# Nanobody substitutions against a cold-shock domain

A histidine juts from a loop of the target, a protein containing a cold-shock domain (CSD), and all three binding loops (CDRs) of the starting nanobody meet it. Beside it lie strands bearing aromatic residues and a methionine. The structures here are predictions, and every effect on binding is a computational judgment of the modelled interface, with nothing measured.

Target: MHNRLLGTVKWFHEDHGMGVISSDEEEVDYFVTQLAIIEGGQGSLQEGERVSFEPVIEGVACWAFNVIREQP

Starting nanobody: QVQLVESGGGVVQPGRSLRLSCAASGSIIYIAEMGWYRQAPGKQRELVASIKVGKGEINYADSVKGRFTISRDNSKNTMYLQMNSLKPEDTAVYYCYADILRRRPGGGYEIRNYWGQGTQVTVSS

The predicted pose of the binder on its target:
């Protein structure tokens, strides 16, 4: 893994299994799916939760891959 | 802007098969959920099958489990419903739907629900 960012979960829709992460270093929002979350219970995120992730561009959007929950 | 177009409906005898298609087009960031509802005359619209893409989950109504299979093509723009062992009670208008991630006018993001116009499936002797 060459590039990991830190960010905060803006929102996560559990029913759809997707949400948005605001990165600390950029003004670009990153989309996240439940399937991209590494380890940690149910593969869900909470608003305000701190995470690290690998940024990936797919199509017209930026995505968070290999998302790991970080401690507060 | 975003369009969903169903195809593949028709009239068939009990025990036969049909395959429905739903093609999504337009300005789409991500399809969070795609699936099929059906509505028979005088009844409420009911879920038949769905794919929750972000969760990797597929769900079926109990009445169709083991007979119907939902899938997506490799481009992820087209969804299929393979309907085997059709019964008269499967007679309905079948509607494709999708919950699609899009940017809100004025900023932010939303997931918005879209529907196709429906395709008639009739199972009768």

Numbering runs sequentially along each chain, without an antibody scheme. The histidine is target His16. All substitutions are in the nanobody, and each mutant is built on and compared with the incumbent, the best design so far.

## Ala32Leu/Tyr109Ser

Problem: Ala32 in CDR1 rests against target His16, and Tyr109 in CDR3 against target Asp29 and Phe31. What follows from enlarging the first and shrinking the second?

Solution: Computed binding drops sharply, and the model cannot place the nanobody reliably. Leucine may crowd the histidine, while serine gives up a ring that covers the phenylalanine.

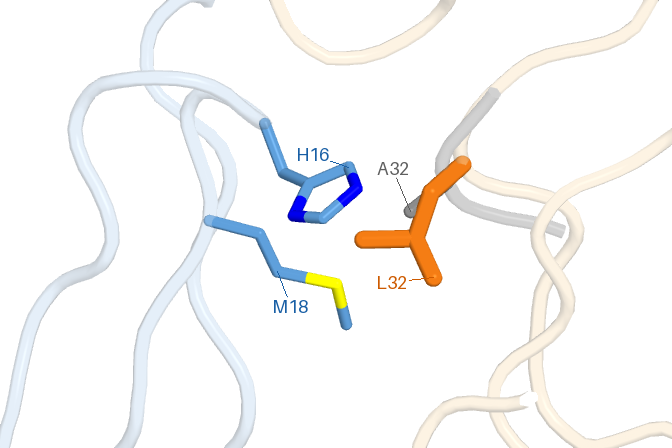
Ala32Leu beside target His16 and Met18, with the old side chain gray, the new one orange and target residues blue. Throughout, dashed lines are the polar contacts of just the one model drawn; some don't hold up in repeat predictions, and the text doesn't count them.

## Lys52Ala/Gly54Val/Ile111Leu

Problem: In CDR2, Lys52 grazes target Asp15, and Gly54 hydrogen-bonds backbone to backbone with target Gln34 and Leu35. Ile111 in CDR3 lies against target His13, His16 and Met18. How does this mutant fare?

Solution: It is a far poorer predicted binder, with no dependable pose. Valine could obstruct the close backbone approach that glycine allows, though any of the substitutions may contribute.

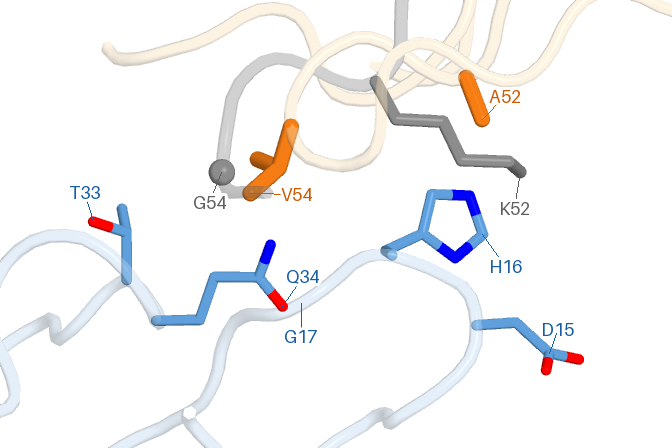
Gly54Val and Lys52Ala with target Asp15, His16, Gly17, Thr33 and Gln34.

## Gly56Ala/Tyr109His

Problem: Gly56 in CDR2 brushes target Leu35, and Tyr109 covers target Asp29 and Phe31. What do an added methyl group and a smaller ring do?

Solution: Computed binding goes up, and this mutant becomes the incumbent. His109 keeps the old contacts and adds hydrogen bonds to target Asp29 and, through the backbone, Trp11. Ala56 still only brushes Leu35. Elsewhere, Ala32 reaches target Met18, Leu101 reaches Trp11 and Lys52 bonds to the Asp15 backbone, although Gly54 loses its backbone bonds. A compact polar ring plausibly suits this mixed acidic and aromatic patch, but Ala56 may share the credit.

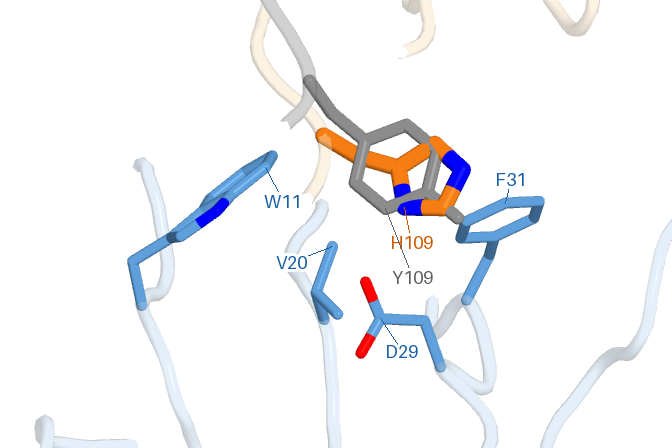
Tyr109His with target Trp11, Val20, Asp29 and Phe31.

## Gly54Leu/Ile111Leu

Problem: Gly54 now lightly touches target His16, Gly17 and Thr33 through Leu35. Ile111 sits against target Trp11, His13, His16 and Met18. What does leucine do in both places?

Solution: The mutant is a much poorer predicted binder, and its placement is uncertain. Position 54 may lack room for a side chain, and moving the branch at 111 could disturb the fit there.

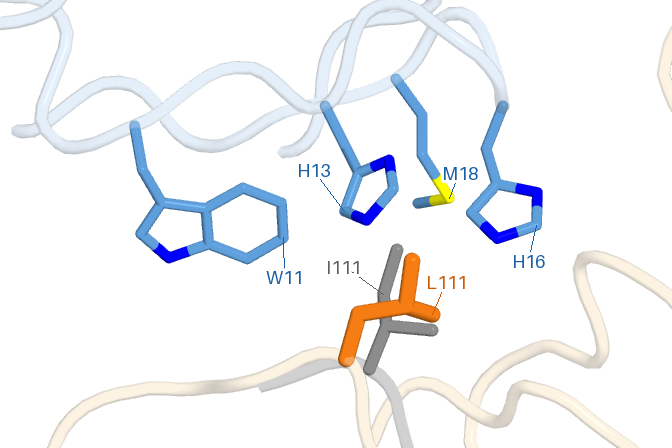
Ile111Leu with target Trp11, His13, His16 and Met18.

## Ala32Leu/His109Arg

Problem: Ala32 contacts target His16 and Met18. His109 bonds to target Trp11 and Asp29 and leans on Phe31. How do longer side chains fare?

Solution: Computed binding falls steeply, leaving no trustworthy pose. Arginine could in principle pair with aspartate, but may be too long here. Leu32, common to this mutant and the first, is equally suspect.

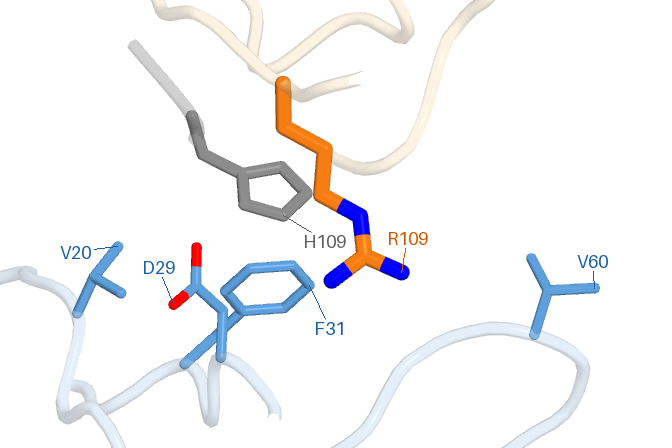
His109Arg laid onto the earlier design's pose, with target Val20, Asp29, Phe31 and Val60.

## Val53Leu/Lys55Leu/Asp99Glu

Problem: In CDR2, Val53 skims target Leu35, and Lys55 lies along target His16, Gly17 and Gln34. Asp99 in CDR3 hydrogen-bonds to target His16. Which way does binding move?

Solution: Computed binding goes far down, and no reliable complex emerges. Leucine removes the charged tip of Lys55, and glutamate's extra carbon may carry the acid past the histidine.

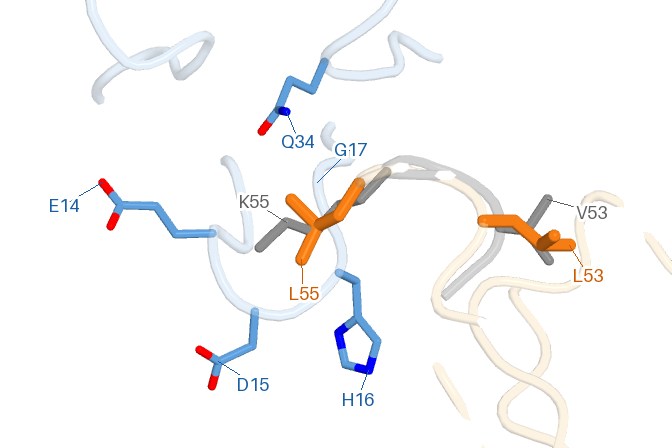
Lys55Leu and Val53Leu with target Glu14, Asp15, His16, Gly17 and Gln34.

## Leu101Phe/Glu110Ile

Problem: In CDR3, Leu101 nestles among target Trp11, Met18 and Phe31, while Glu110 just reaches Trp11. What does more hydrophobic bulk do?

Solution: It yields a far poorer predicted binder whose pose is unresolved. The patch is hydrophobic, but a rigid ring may fit it less well than leucine. Losing the charge at 110 could also matter.

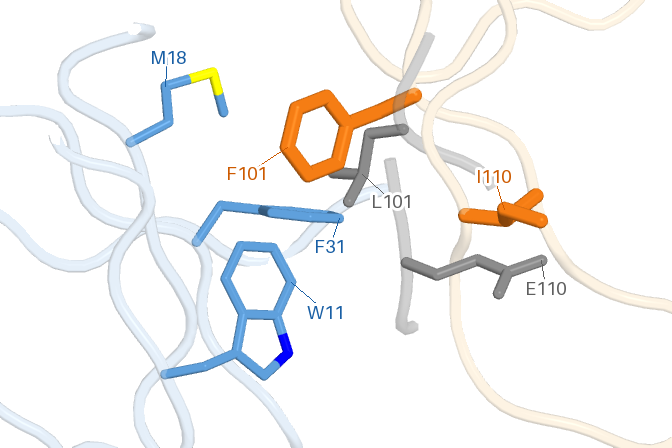
Leu101Phe and Glu110Ile with target Trp11, Met18 and Phe31.

## Asp99Glu/Leu101Lys

Problem: Asp99 bonds to target His16, and Leu101 contacts target Trp11, Met18 and Phe31. What happens with a longer acid and a new positive charge?

Solution: Computed binding declines heavily, and the model settles on no convincing arrangement. Burying lysine among nonpolar residues is probably costly, and glutamate may misalign the bond to histidine.

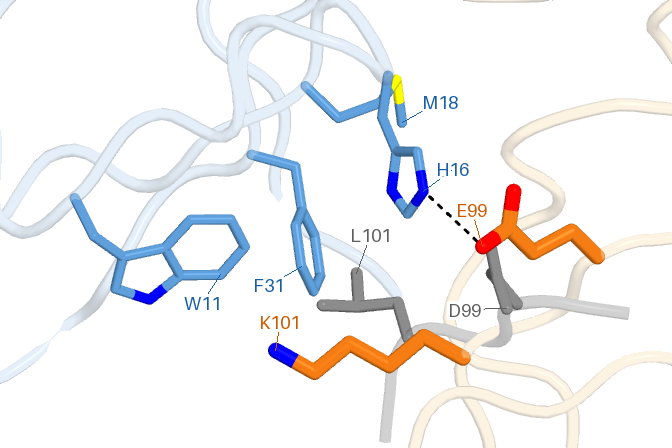
Leu101Lys and Asp99Glu with target Trp11, His16, Met18 and Phe31.

## Ile29Thr/Ala56Asn/His109Gln

Problem: Ile29 in CDR1 rests on target Phe31, Ala56 grazes target Leu35, and His109 bonds to target Trp11 and Asp29. How does this polar trio compare?

Solution: It makes a much poorer predicted binder. Thr29 only skims target Phe31, Val60 and Ala61, although Asn56 sits more firmly against Leu35. Gln109 contacts target Val20, Asp29 and Phe31 without histidine's hydrogen bonds. Those missing bonds and the looser cover of Phe31 probably outweigh the added contact.

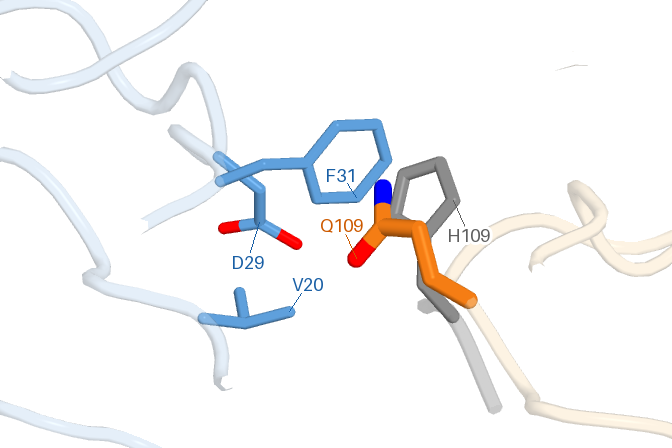
His109Gln with target Val20, Asp29 and Phe31.

## Val53Pro

Problem: Val53 makes only glancing contact with target Leu35. What does proline do at this spot in CDR2?

Solution: This mutant is a better predicted binder and takes over as incumbent. Pro53 itself hardly touches Leu35, but Gly54 regains its backbone bonds to target Gln34 and Leu35, and Lys52 settles against target Asp15. Proline restricts backbone rotation, so it probably holds the loop in a shape that suits the site.

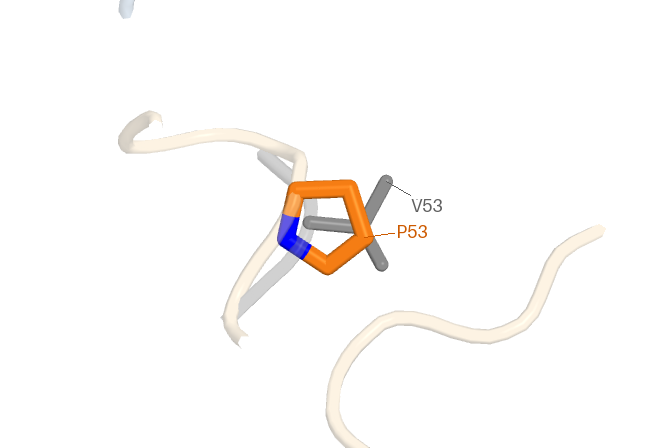
Val53Pro, with no target residue close enough to be drawn.

## Ala32Val/Lys52Asn/Asn113Lys

Problem: Ala32 contacts target His16 and Met18, Lys52 bonds to the backbone of target Asp15, and Asn113 in CDR3 has no steady partner on the target. What is the combined effect?

Solution: Computed binding rises, giving a new incumbent. Val32 keeps alanine's partners, perhaps filling space without leucine's longer reach. Asn52 bonds to the backbone of target His16, and Lys55 picks up the Asp15 backbone. Lys113 makes no lasting contact. The rearranged hydrogen bonds may help, but no single substitution can be credited.

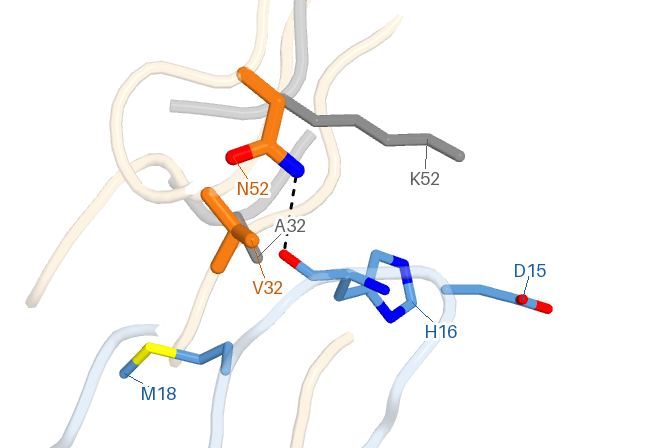
Ala32Val and Lys52Asn with target Asp15, His16 and Met18.

## Asn52Lys/His109Tyr

Problem: Asn52 bonds to the target His16 backbone, and His109 to target Trp11 and Asp29. What happens when both revert to their starting residues?

Solution: Computed binding goes down sharply. Lys52 returns to the target Asp15 backbone, Lys55 loses its bond there, and Asp99 parts from target His16. Tyr109 retains only target Phe31. The damage at both patches suggests that asparagine and histidine support the surrounding contacts, though their shares are unknown.

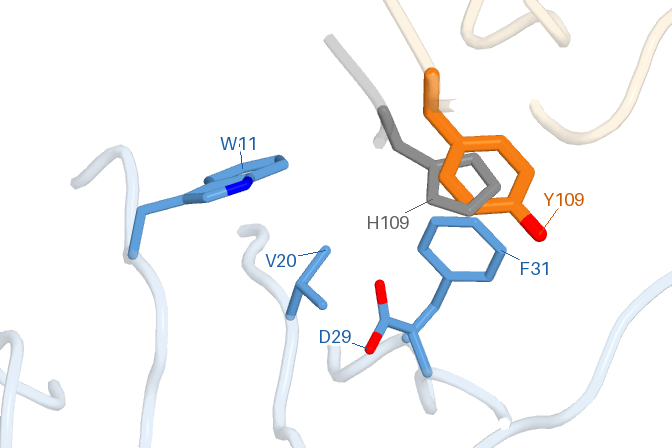
His109Tyr with target Trp11, Val20, Asp29 and Phe31.

## Tyr30Glu/Leu101Trp/Ile111Leu

Problem: Tyr30 in CDR1 lies against target Met18, Thr33 and Trp63. Leu101 and Ile111 both contact target Trp11 and Met18. How does reshaping this cluster turn out?

Solution: The result is a far poorer predicted binder with no credible placement. Glutamate puts charge on a largely nonpolar surface, and tryptophan may overfill leucine's space. The part played by Leu111 is unclear.

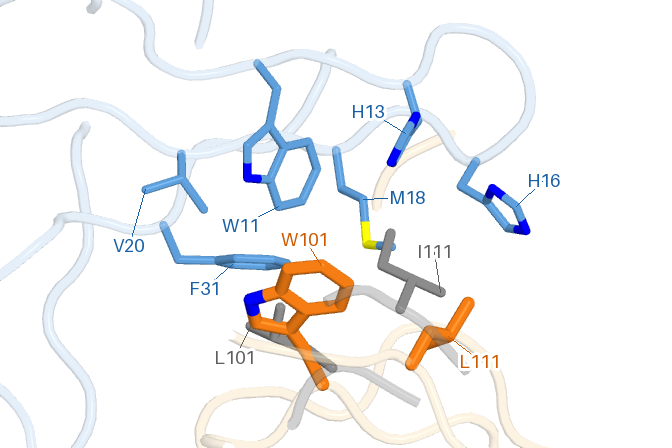
Leu101Trp and Ile111Leu with target Trp11, His13, His16, Met18, Val20 and Phe31.

## His109Leu/Glu110Val

Problem: His109 bonds to target Trp11 and Asp29, and Glu110 brushes Trp11. What does a nonpolar pair do?

Solution: Computed binding falls a long way. Leu109 lies against target Trp11, Val20 and Phe31, but the hydrogen bonds and the Asp29 contact disappear. Val110 has no steady partner, and Lys55 loses its bond to the target Glu14 backbone. Hydrophobic contact seems a poor replacement for histidine's polar interactions.

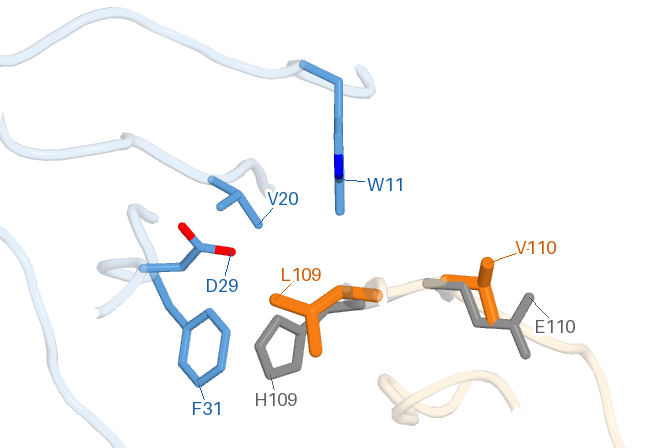
His109Leu and Glu110Val with target Trp11, Val20, Asp29 and Phe31.

## Lys55Gly

Problem: Lys55 bonds to the backbone of target Glu14 and Asp15 and runs along His16, Gly17 and Gln34. What follows from removing its side chain?

Solution: This change alone gives a much poorer predicted binder, with no reliable pose. Lysine probably serves twice, its carbon chain lying against the target while its amine reaches the acidic loop. Glycine offers neither and may loosen CDR2.

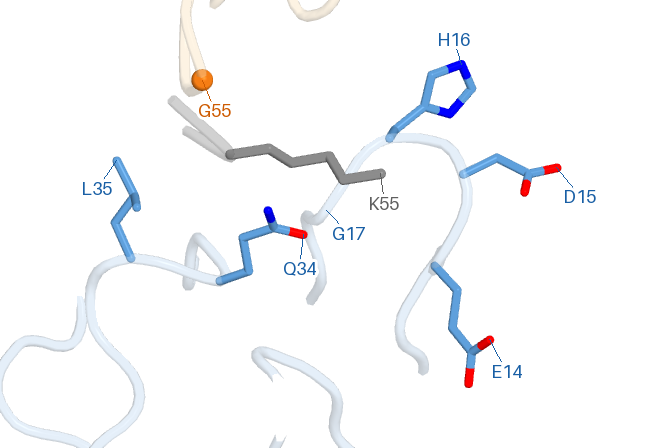
Lys55Gly with target Glu14, Asp15, His16, Gly17, Gln34 and Leu35.

## Tyr30Arg/Leu101Phe

Problem: Tyr30 contacts target Met18, Thr33 and Trp63, and Leu101 contacts target Trp11, Met18 and Phe31. How do arginine and phenylalanine compare?

Solution: Computed binding is far lower. Arg30 keeps Met18 and Trp63 but loses Thr33. Phe101 keeps leucine's partners and adds target Val20, yet His109 loses its bond to Trp11 and its hold on Asp29. The larger ring may displace His109, although Arg30 could contribute.

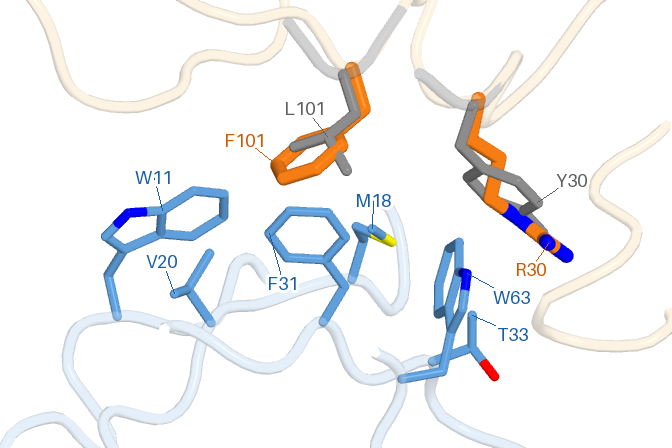
Leu101Phe and Tyr30Arg with target Trp11, Met18, Val20, Phe31, Thr33 and Trp63.

## Gly54Lys

Problem: Gly54 pairs its backbone with those of target Gln34 and Leu35. What does a long, flexible side chain do here?

Solution: The mutant is a far poorer predicted binder. Lys54 rests on target Thr33, and the backbone bonds vanish. Ala56 also loses its grip on target Leu35, as does Ile111 on Met18. Together with the valine and leucine mutants, this suggests that the close approach depends on having no side chain.

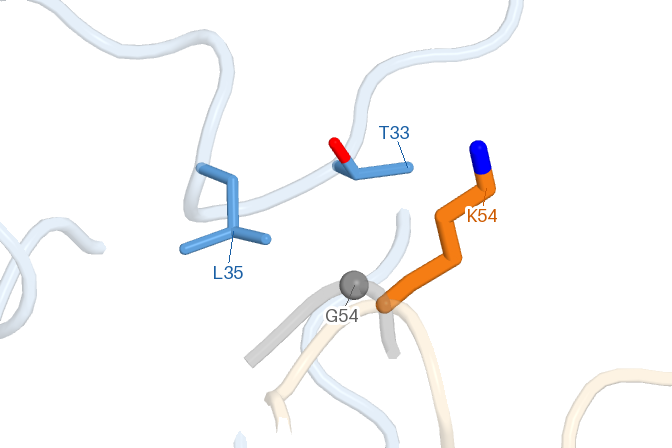
Gly54Lys with target Thr33 and Leu35.

## Lys55Gly/Asp99Asn/Ile111Val

Problem: Lys55, Asp99 and Ile111 all contact target His16. What happens when two are shortened and the acid becomes an amide?

Solution: Computed binding drops greatly, and the pose becomes uncertain. Lys55Gly does this on its own, so the mutant says little about Asn99 or Val111.

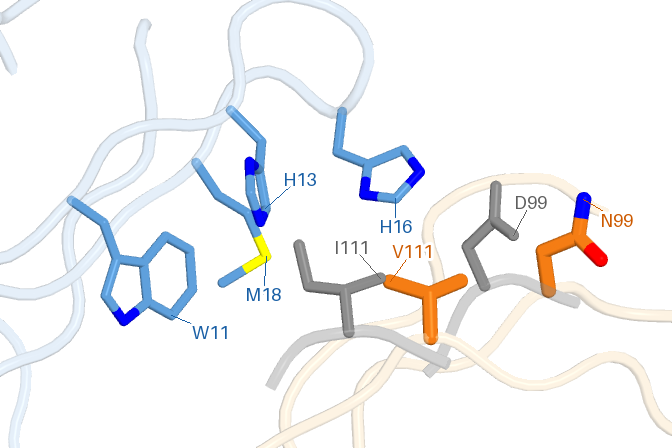
Ile111Val and Asp99Asn with target Trp11, His13, His16 and Met18.

## Ile29Pro/Leu101Ile/Ile111His

Problem: Ile29 and Leu101 share target Phe31, and Ile111 lies against target Trp11, His16 and Met18. How does exchanging all three affect the design?

Solution: It becomes a much poorer predicted binder that the model cannot position with confidence. Proline may bend CDR1, isoleucine branches closer to the backbone, and histidine adds polarity beside Met18. Any of these could spoil the fit.

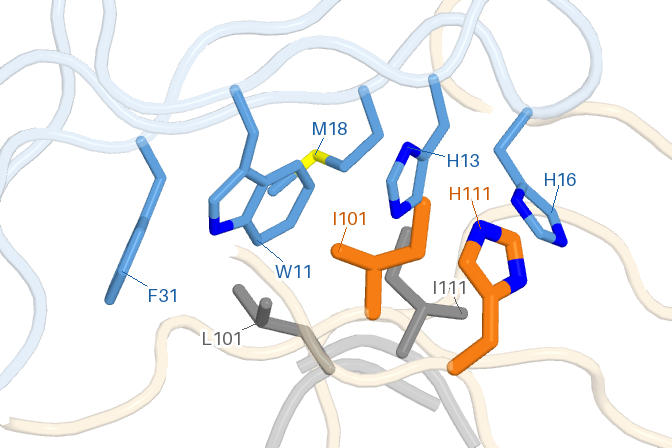
Leu101Ile and Ile111His laid onto the earlier design's pose, with target Trp11, His13, His16, Met18 and Phe31.

## What this target wants from a binder

The best design overall carries Ala32Val/Lys52Asn/Val53Pro/Gly56Ala/Tyr109His/Asn113Lys. It is a far better predicted binder than the start, with a confidently modelled interface.

Final nanobody: QVQLVESGGGVVQPGRSLRLSCAASGSIIYIVEMGWYRQAPGKQRELVASINPGKAEINYADSVKGRFTISRDNSKNTMYLQMNSLKPEDTAVYYCYADILRRRPGGGHEIRKYWGQGTQVTVSS

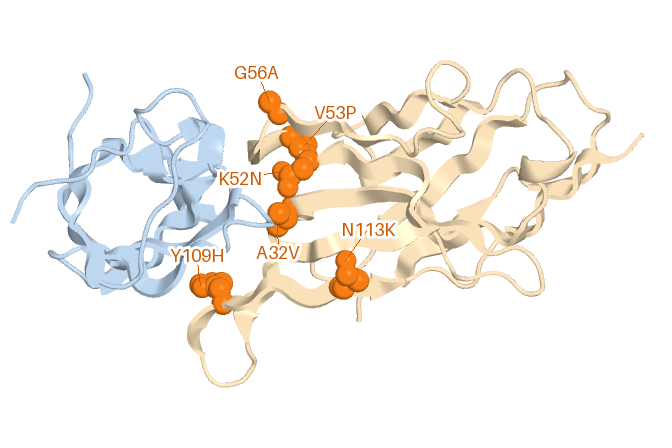
The final complex, with the target pale blue, the nanobody pale orange and side chains that differ from the start as orange spheres.

In CDR2, the predictions favor a rigid proline at 53, glycine at 54 for backbone pairing with target Gln34 and Leu35, and a long, charged lysine at 55 for the target's Glu14 to Gly17 stretch. These positions have the clearest evidence, since each is tested alone. Small Ala56 rests beside them on target Leu35.

Around target His16, the favored design places short hydrogen-bonding side chains, Asn52 and Asp99, and a compact hydrophobic Val32. Across target Trp11, Met18, Phe31 and Trp63, it keeps the aliphatic Ile29, Leu101 and Ile111 and the aromatic Tyr30. At 109 the predictions favor histidine, which covers target Phe31 while bonding to Asp29 and Trp11. These preferences come from combined substitutions and are less certain individually.

The predictions argue against adding a side chain at 54 or removing the one at 55. More tentatively, they disfavor leucine at 32, charge at 30 or 101, large rings at 101, and gaining hydrophobic contact at the expense of hydrogen bonds.